The target was a nuclease from Hyellaceae, or possibly one domain of it. The site was a stretch of its surface made of loops, strands and a little helix, and the binder was a 76-residue minibinder. All structures and binding effects here were predicted from modelled interfaces, not measured.

Target sequence: MNNPDQKLIEQLELATKDLLWLSETEYPMQVVYWQDENNFTQETLLQQHNYSPDTKITTKEFAAFFTAATKQETWHNEAEQAQVKKYQALVNLMTENLTNIKVYLLGEIEIVAYILGTTQHKAIAGVTTQIVAT

Starting binder: SPEEEFQRRRAIARFQIRQLGAMKLAVRRSPLADSPEGKAILAELDAAIDEIMDPLEEDALEVYGDGKDVARSLYQ

In silico complex, binder last:
Amino acid sequence: MNNPDQKLIEQLELATKDLLWLSETEYPMQVVYWQDENNFTQETLLQQHNYSPDTKITTKEFAAFFTAATKQETWHNEAEQAQVKKYQALVNLMTENLTNIKVYLLGEIEIVAYILGTTQHKAIAGVTTQIVAT
Amino acid sequence: SPEEEFQRRRAIARFQIRQLGAMKLAVRRSPLADSPEGKAILAELDAAIDEIMDPLEEDALEVYGDGKDVARSLYQ
Repeated sequence: MNNPDQKLIEQLELATKDLLWLSETEYPMQVVYWQDENNFTQETLLQQHNYSPDTKITTKEFAAFFTAATKQETWHNEAEQAQVKKYQALVNLMTENLTNIKVYLLGEIEIVAYILGTTQHKAIAGVTTQIVAT
Repeated sequence: SPEEEFQRRRAIARFQIRQLGAMKLAVRRSPLADSPEGKAILAELDAAIDEIMDPLEEDALEVYGDGKDVARSLYQ
């Protein structure tokens, strides 16, 4: 494998396996990777999902996006406790391996979320999910 | 046990909330979305969600001593 970030991609895939983002729907967390950050733009994300170029893009702080997902609560059942631990591990992995992590929210009501940072090899890596917030 | 009963009701609530959310999405995708009729339907669906969530938060307070964030824990 010629990708210098291959180990990171495999770590992200393991960390996101069976991990669901809970909104008014449930959707998997999925790994994304662009080998050259110079080819990344917000317009590229819109095109990839067939959004119009006028689609609203909102940004959010990385820690704020994951606040609820990483918080253990006393009323969590065993499955929820496990999800929180997986999200904590994912956030730690991303923080340790990526710089300048940003959250991009594409659209309204039916939202595609991208959580992206820069690797030490100048690639863009992170995770994506879908959110329904009516 | 009270904890087991709470978890059972919470699982049912999650299912019900997903169904109500699907109904809200259908209204928002329809021509009714911006009409007074569509807004009234969305308000009724929101009220139905609250009727599910409010008792669950009260029960969590009784069982666990904290329940203020139970509604948020059904979505992230």

The binder's first helix ran from the target's Trp75 and Glu80, past Glu26 and Glu24, to Ile109, Glu110, Val132 and Thr134. Its second helix and the loop after it also met target Trp75, and its tail lay along target Trp21 to Glu24. Each design was made from, and compared with, the best one so far, which I call the working design.

The first design was Arg10Met/Leu25Phe. Binder Arg10 had rested on target Trp75 and formed a salt bridge with Glu80, while binder Leu25 sat against target Glu110, Val132 and Thr134. It scored below the start, and the model could not place it reliably. Methionine cannot form that salt bridge and phenylalanine may have been too bulky, so either could have been responsible.

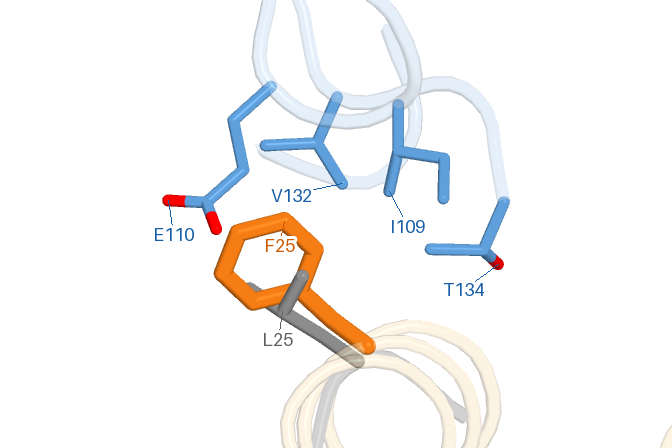
Leu25Phe laid onto the earlier pose near target Glu110, Val132 and Thr134, with the old side chain gray, the new one orange and target residues blue. Each close-up shows one of several predicted models, with close polar atoms joined by dashes; the text counts only contacts that most of the models share.

Gly21Phe/Tyr75Ser changed a first-helix glycine that only grazed target Glu24 and a tail tyrosine that lay against target Ser23 and Glu24. This came out far ahead in the prediction and became the working design. The new phenylalanine packed on Glu24, the serine made only light contact, and binder Arg18 gained a hydrogen bond to Glu24's backbone. Moving the ring from tail to helix may have seated the helix better, though neither change was tested alone.

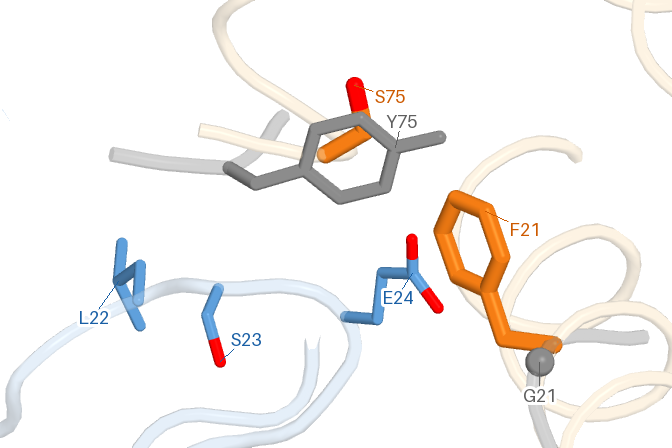
Gly21Phe and Tyr75Ser beside target Leu22, Ser23 and Glu24.

Leu25Gly/Arg28His altered the leucine on target Val132 and its helix neighbor, which touched target Ile109 and Thr134. The result was less likely to bind, by the model. Histidine kept the arginine's partners, but glycine made no steady contact. Losing the leucine's hydrophobic surface was a plausible cost, and glycine also tends to loosen helices.

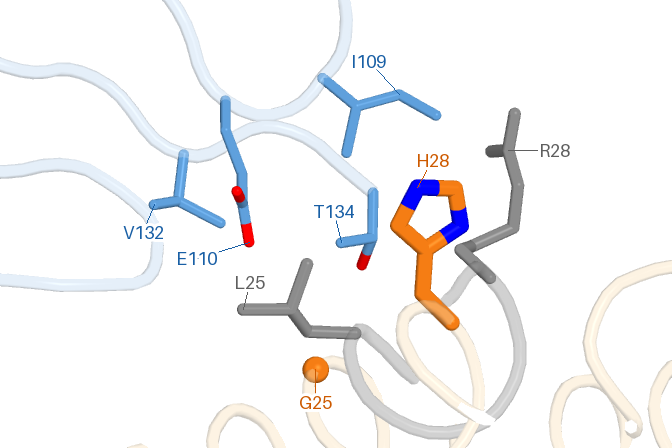
Leu25Gly and Arg28His near target Ile109, Glu110, Val132 and Thr134.

Next came Gln7Asn/Arg18Ser. Binder Gln7 had hydrogen-bonded to the backbone of target Trp75 and touched Asn77. Binder Arg18 had bonded to the target backbone at Ser23 and Glu24, lain along Thr25 and paired with Glu26. The design scored far below the working design and had no dependable pose. Both replacements were shorter and probably could not reach those partners.

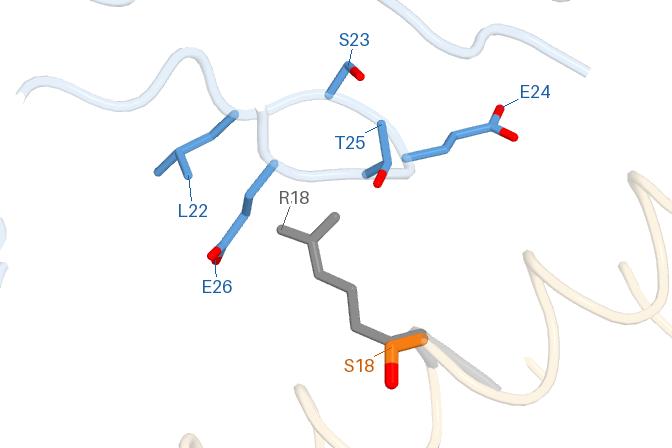
Arg18Ser laid onto the earlier pose beside target Leu22 through Glu26.

Leu25Lys/Val70Ile returned to the leucine on target Val132 and also changed a loop valine resting on target Trp75. A weaker binder was expected. Isoleucine still met Trp75, but lysine found no lasting partner despite the nearby Glu110, and binder Lys24 and Arg28 lost their packing on target Thr134. New salt bridges elsewhere apparently did not make up for that.

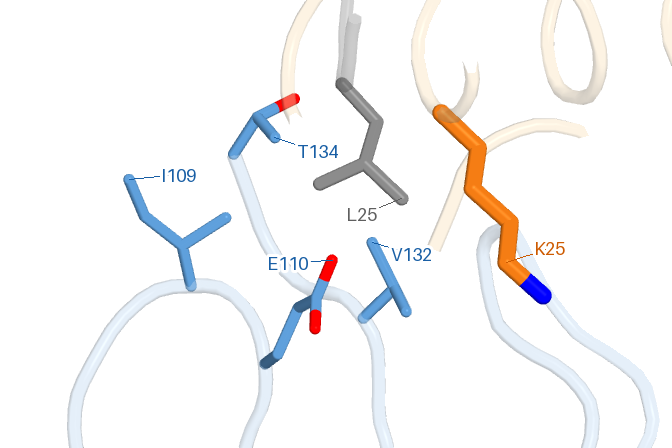
Leu25Lys near target Glu110, Val132 and Thr134.

In Arg14Lys/Leu74Phe, the first-helix arginine had paired with target Glu80, and the tail leucine had just brushed target Ser23. The pair came out ahead in the prediction and was carried forward. Lysine paired with target Glu26 instead. Phenylalanine made little contact itself, but binder Ser75 now packed on target Ser23, and binder Gln76 regained a backbone hydrogen bond with target Leu22 and packing on Ala69. A better-seated tail may have helped.

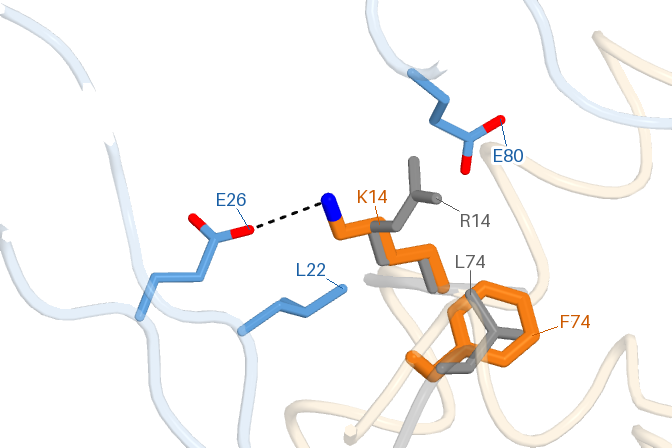
Arg14Lys and Leu74Phe with target Leu22, Glu26 and Glu80.

Glu4Ala/Arg8Ile changed two first-helix residues with no steady hold on the target. It scored level with the working design and was not kept. Neither new side chain engaged the target, which fitted that result.

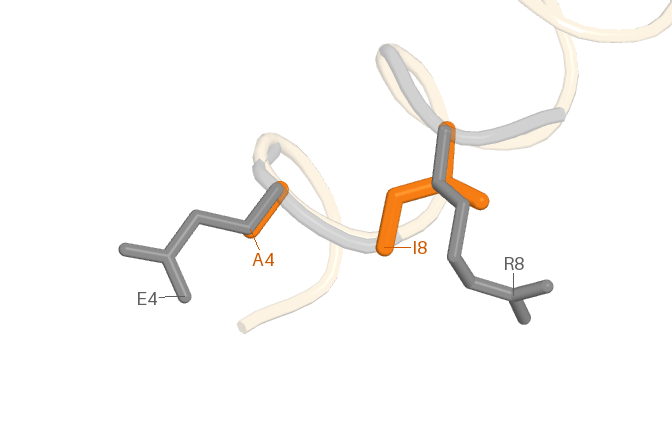
Glu4Ala and Arg8Ile, with no target residue close enough to draw.

Phe21Tyr/Lys68Arg involved the ring on target Glu24 and a loop lysine without a regular partner. The prediction hardly moved, and the working design stayed. Tyrosine packed as phenylalanine had, and arginine only skimmed target Glu73 and Trp75, so the ring's extra hydroxyl seemed to be tolerated.

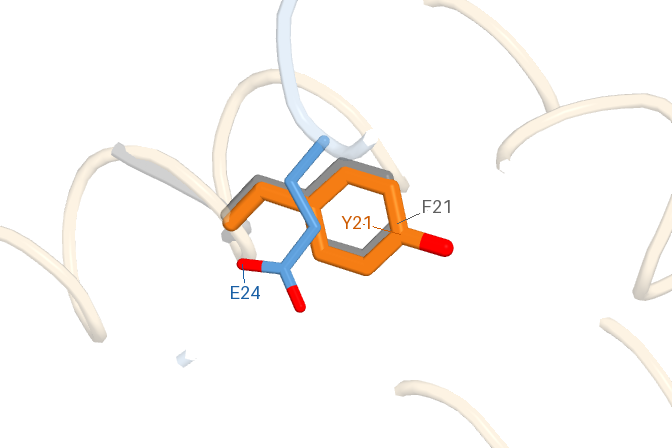
Phe21Tyr beside target Glu24.

Lys68Leu/Ser73Tyr replaced that same lysine and a loop serine lying against target Trp75. This fell behind in the prediction. Both new residues packed on Trp75, but binder Gln7 lost target Asn77, and binder Lys14 switched from target Glu26 to Glu80. Added bulk around the tryptophan may have nudged the first helix.

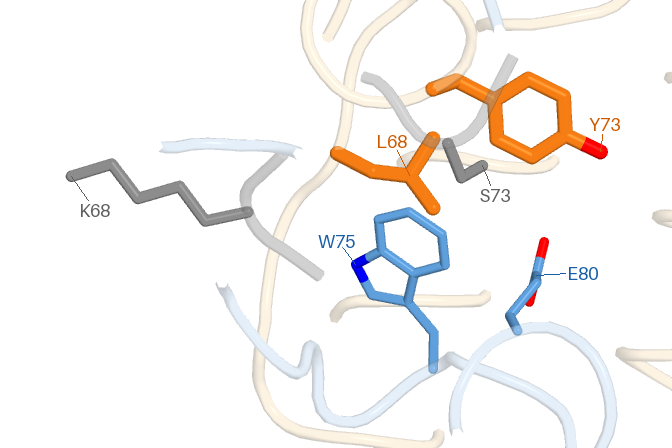
Lys68Leu and Ser73Tyr near target Trp75 and Glu80.

Phe21Arg/Val70Leu changed the residues packing on target Glu24 and Trp75, respectively. By the model, it was far less likely to bind. Both contacts survived, but arginine formed no salt bridge with Glu24. Binder Gln7, Lys14 and Arg18 lost contacts with target Asn77, Glu26 and Ser23, suggesting that one or both changes had disturbed the helix's fit.

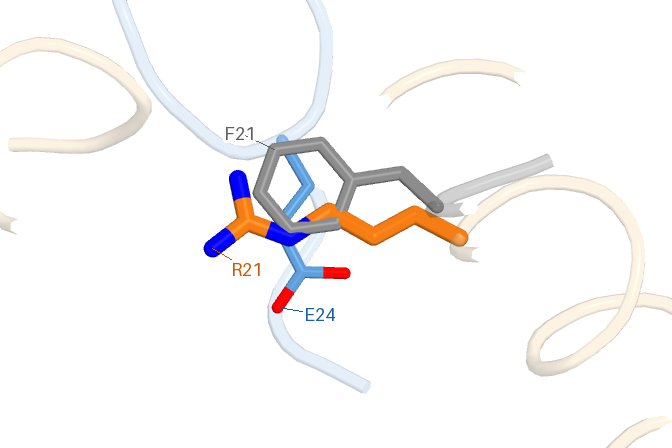
Phe21Arg beside target Glu24.

Glu4Ala/Ile17Val altered two first-helix positions that lacked steady target contact. It scored above the working design and replaced it. The new residues also stayed clear of the target, so the contacts did not explain the gain. Glu4Ala had made no evident difference alongside Arg8Ile, which hinted at Ile17Val without isolating it.

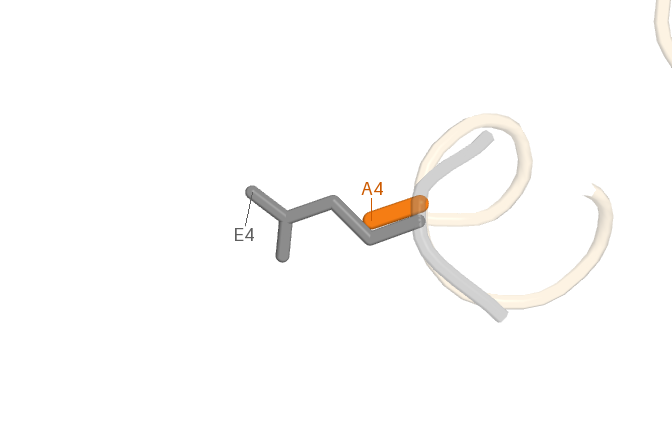
Glu4Ala, with no target residue close enough to draw.

With Arg29Tyr/Gln76Val, the first-helix arginine had formed a salt bridge with target Glu110. The terminal glutamine had packed on target Trp21, Leu22 and Ala69 and bonded to Leu22 through its backbone. Predicted binding was about the same, and the changes were dropped. Tyrosine hydrogen-bonded to Glu110 and packed on it, while valine moved to target Ala68. The new contacts may have roughly offset the old.

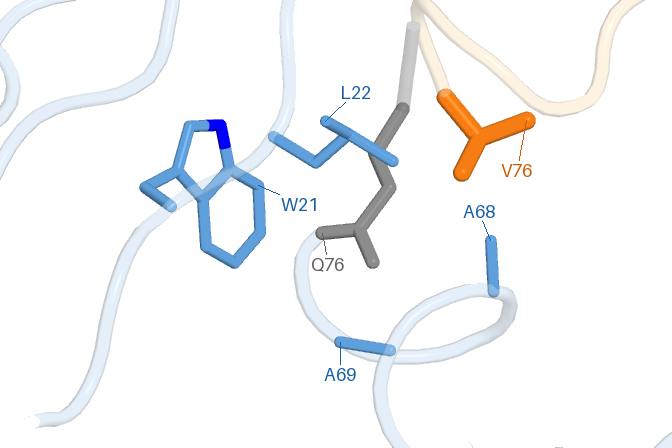
Gln76Val near target Trp21, Leu22, Ala68 and Ala69.

Ser73Met/Phe74His changed the loop serine on target Trp75 and the phenylalanine grazing target Leu22 and Ser23. It came out even in the prediction and was not adopted. Methionine shifted to target Ser23 and Glu24, while histidine packed on target Trp21, Leu22, Ala69 and Tyr87 and hydrogen-bonded to Leu22. The tail seemed able to settle in more than one way, and these extra contacts brought no net gain.

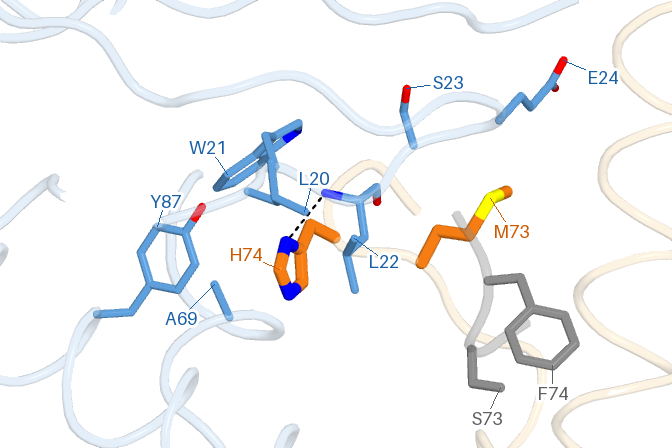
Ser73Met and Phe74His, with the old binder laid onto the new pose, near target Trp21 through Glu24, Ala69 and Tyr87.

Arg10Lys/Phe21Leu changed the arginine spanning target Trp75 and Glu80 and the ring on target Glu24. It was expected to be a weaker binder. Lysine kept the salt bridge but traded packing on Trp75 for a hydrogen bond to its backbone. Leucine still touched Glu24, while binder Lys24 lost its packing on target Thr134. Both changes removed a flat group, which may have fitted these surfaces better.

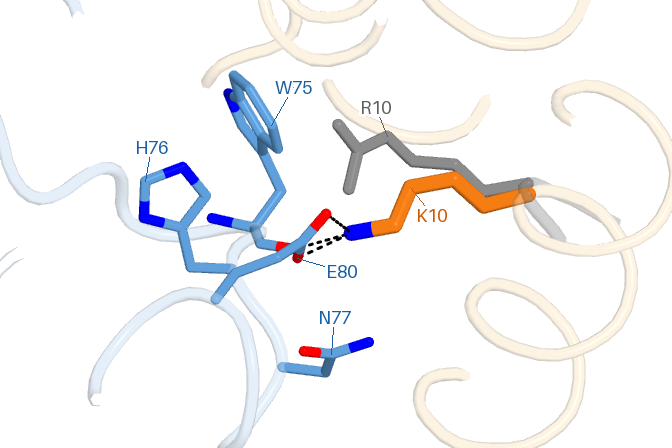
Arg10Lys near target Trp75, His76, Asn77 and Glu80.

Ala60Thr/Phe74Leu changed a second-helix alanine touching target Trp75 and restored the original leucine where phenylalanine had brushed target Leu22 and Ser23. The design came out far behind in the prediction, with no trustworthy pose. Leucine at 74 had been compatible with a pose earlier, so I suspect the branched threonine crowded the tryptophan or strained its own helix.

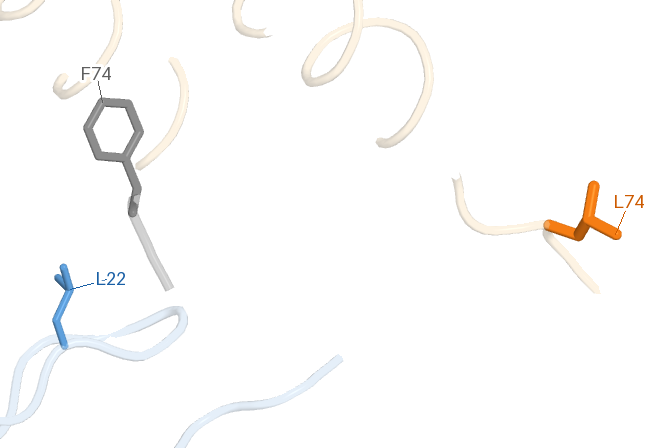
Phe74Leu laid onto the earlier pose beside target Leu22.

Arg10Lys/Tyr64Asn revisited the arginine on target Trp75 and Glu80, together with a second-helix tyrosine on target Thr74 and Trp75. It scored below the working design. Asparagine kept both partners with a smaller surface, and lysine again held Glu80 without packing on Trp75. The repeat suggested that charge alone was not enough at position 10, although Arg10Lys was never tested by itself.

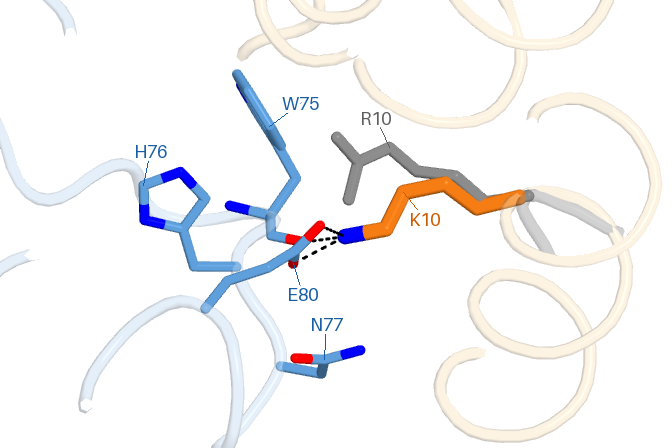
Arg10Lys beside target Trp75, Asn77 and Glu80.

In Gln7Thr/Asp66Gln, the glutamine had bonded to target Trp75's backbone and touched Asn77, while the loop aspartate sat near the like-charged target Glu73. A much weaker binder was expected. The new glutamine removed that repulsion and packed on Trp75, but threonine lost the hydrogen bond and scarcely reached Asn77. Contacts also shifted along the first helix, so losing Gln7's reach may have outweighed any electrostatic relief.

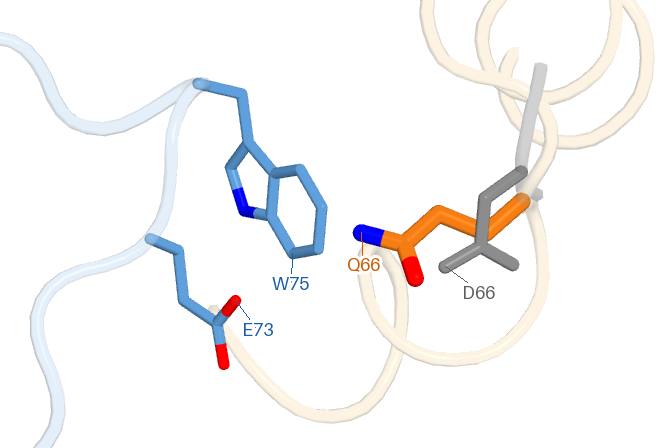
Asp66Gln, with the old binder laid onto the new pose, beside target Glu73 and Trp75.

The best design overall was the one produced by Glu4Ala/Ile17Val, carrying Glu4Ala/Arg14Lys/Ile17Val/Gly21Phe/Leu74Phe/Tyr75Ser in all. It scored far above the start and had a confidently predicted interface.

Final binder: SPEAEFQRRRAIAKFQVRQLFAMKLAVRRSPLADSPEGKAILAELDAAIDEIMDPLEEDALEVYGDGKDVARSFSQ

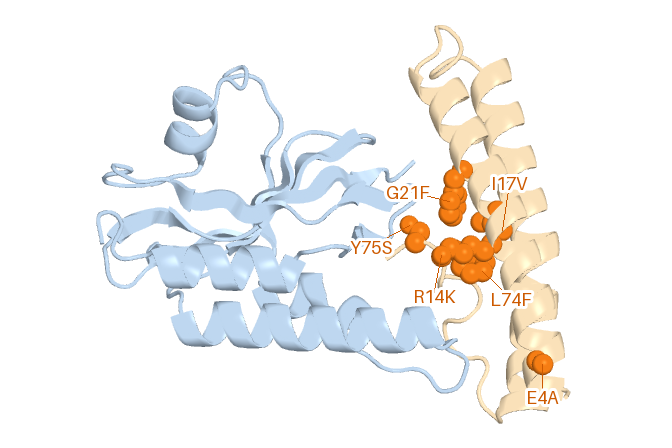
The final complex, with the target pale blue, the binder pale orange and side chains that differ from the start as orange spheres.

Since changes always came in pairs, the preferences at single positions remain inferences. The predictions favored enclosing target Trp75 with binder Phe6, Arg10, Ala60, Tyr64 and Val70, with glutamine at binder position 7 reaching its backbone. Arginine at 10 could both cover the ring and pair with target Glu80.

Along target Ser23 to Glu26, the predictions favored a long hydrogen-bond donor at binder position 18, a positive residue at 14 and an aromatic ring at 21, accompanied by serine at 75. Around target Val132 and Thr134, they favored leucine at binder position 25, flanked by Lys24 and Arg28. Binder positions 29, 73, 74 and 76 accepted some alternatives.

The changes to avoid, by the model, were shortening binder Gln7 or Arg18, replacing Arg10 or Leu25, giving up the ring at 21, and crowding target Trp75 with larger side chains.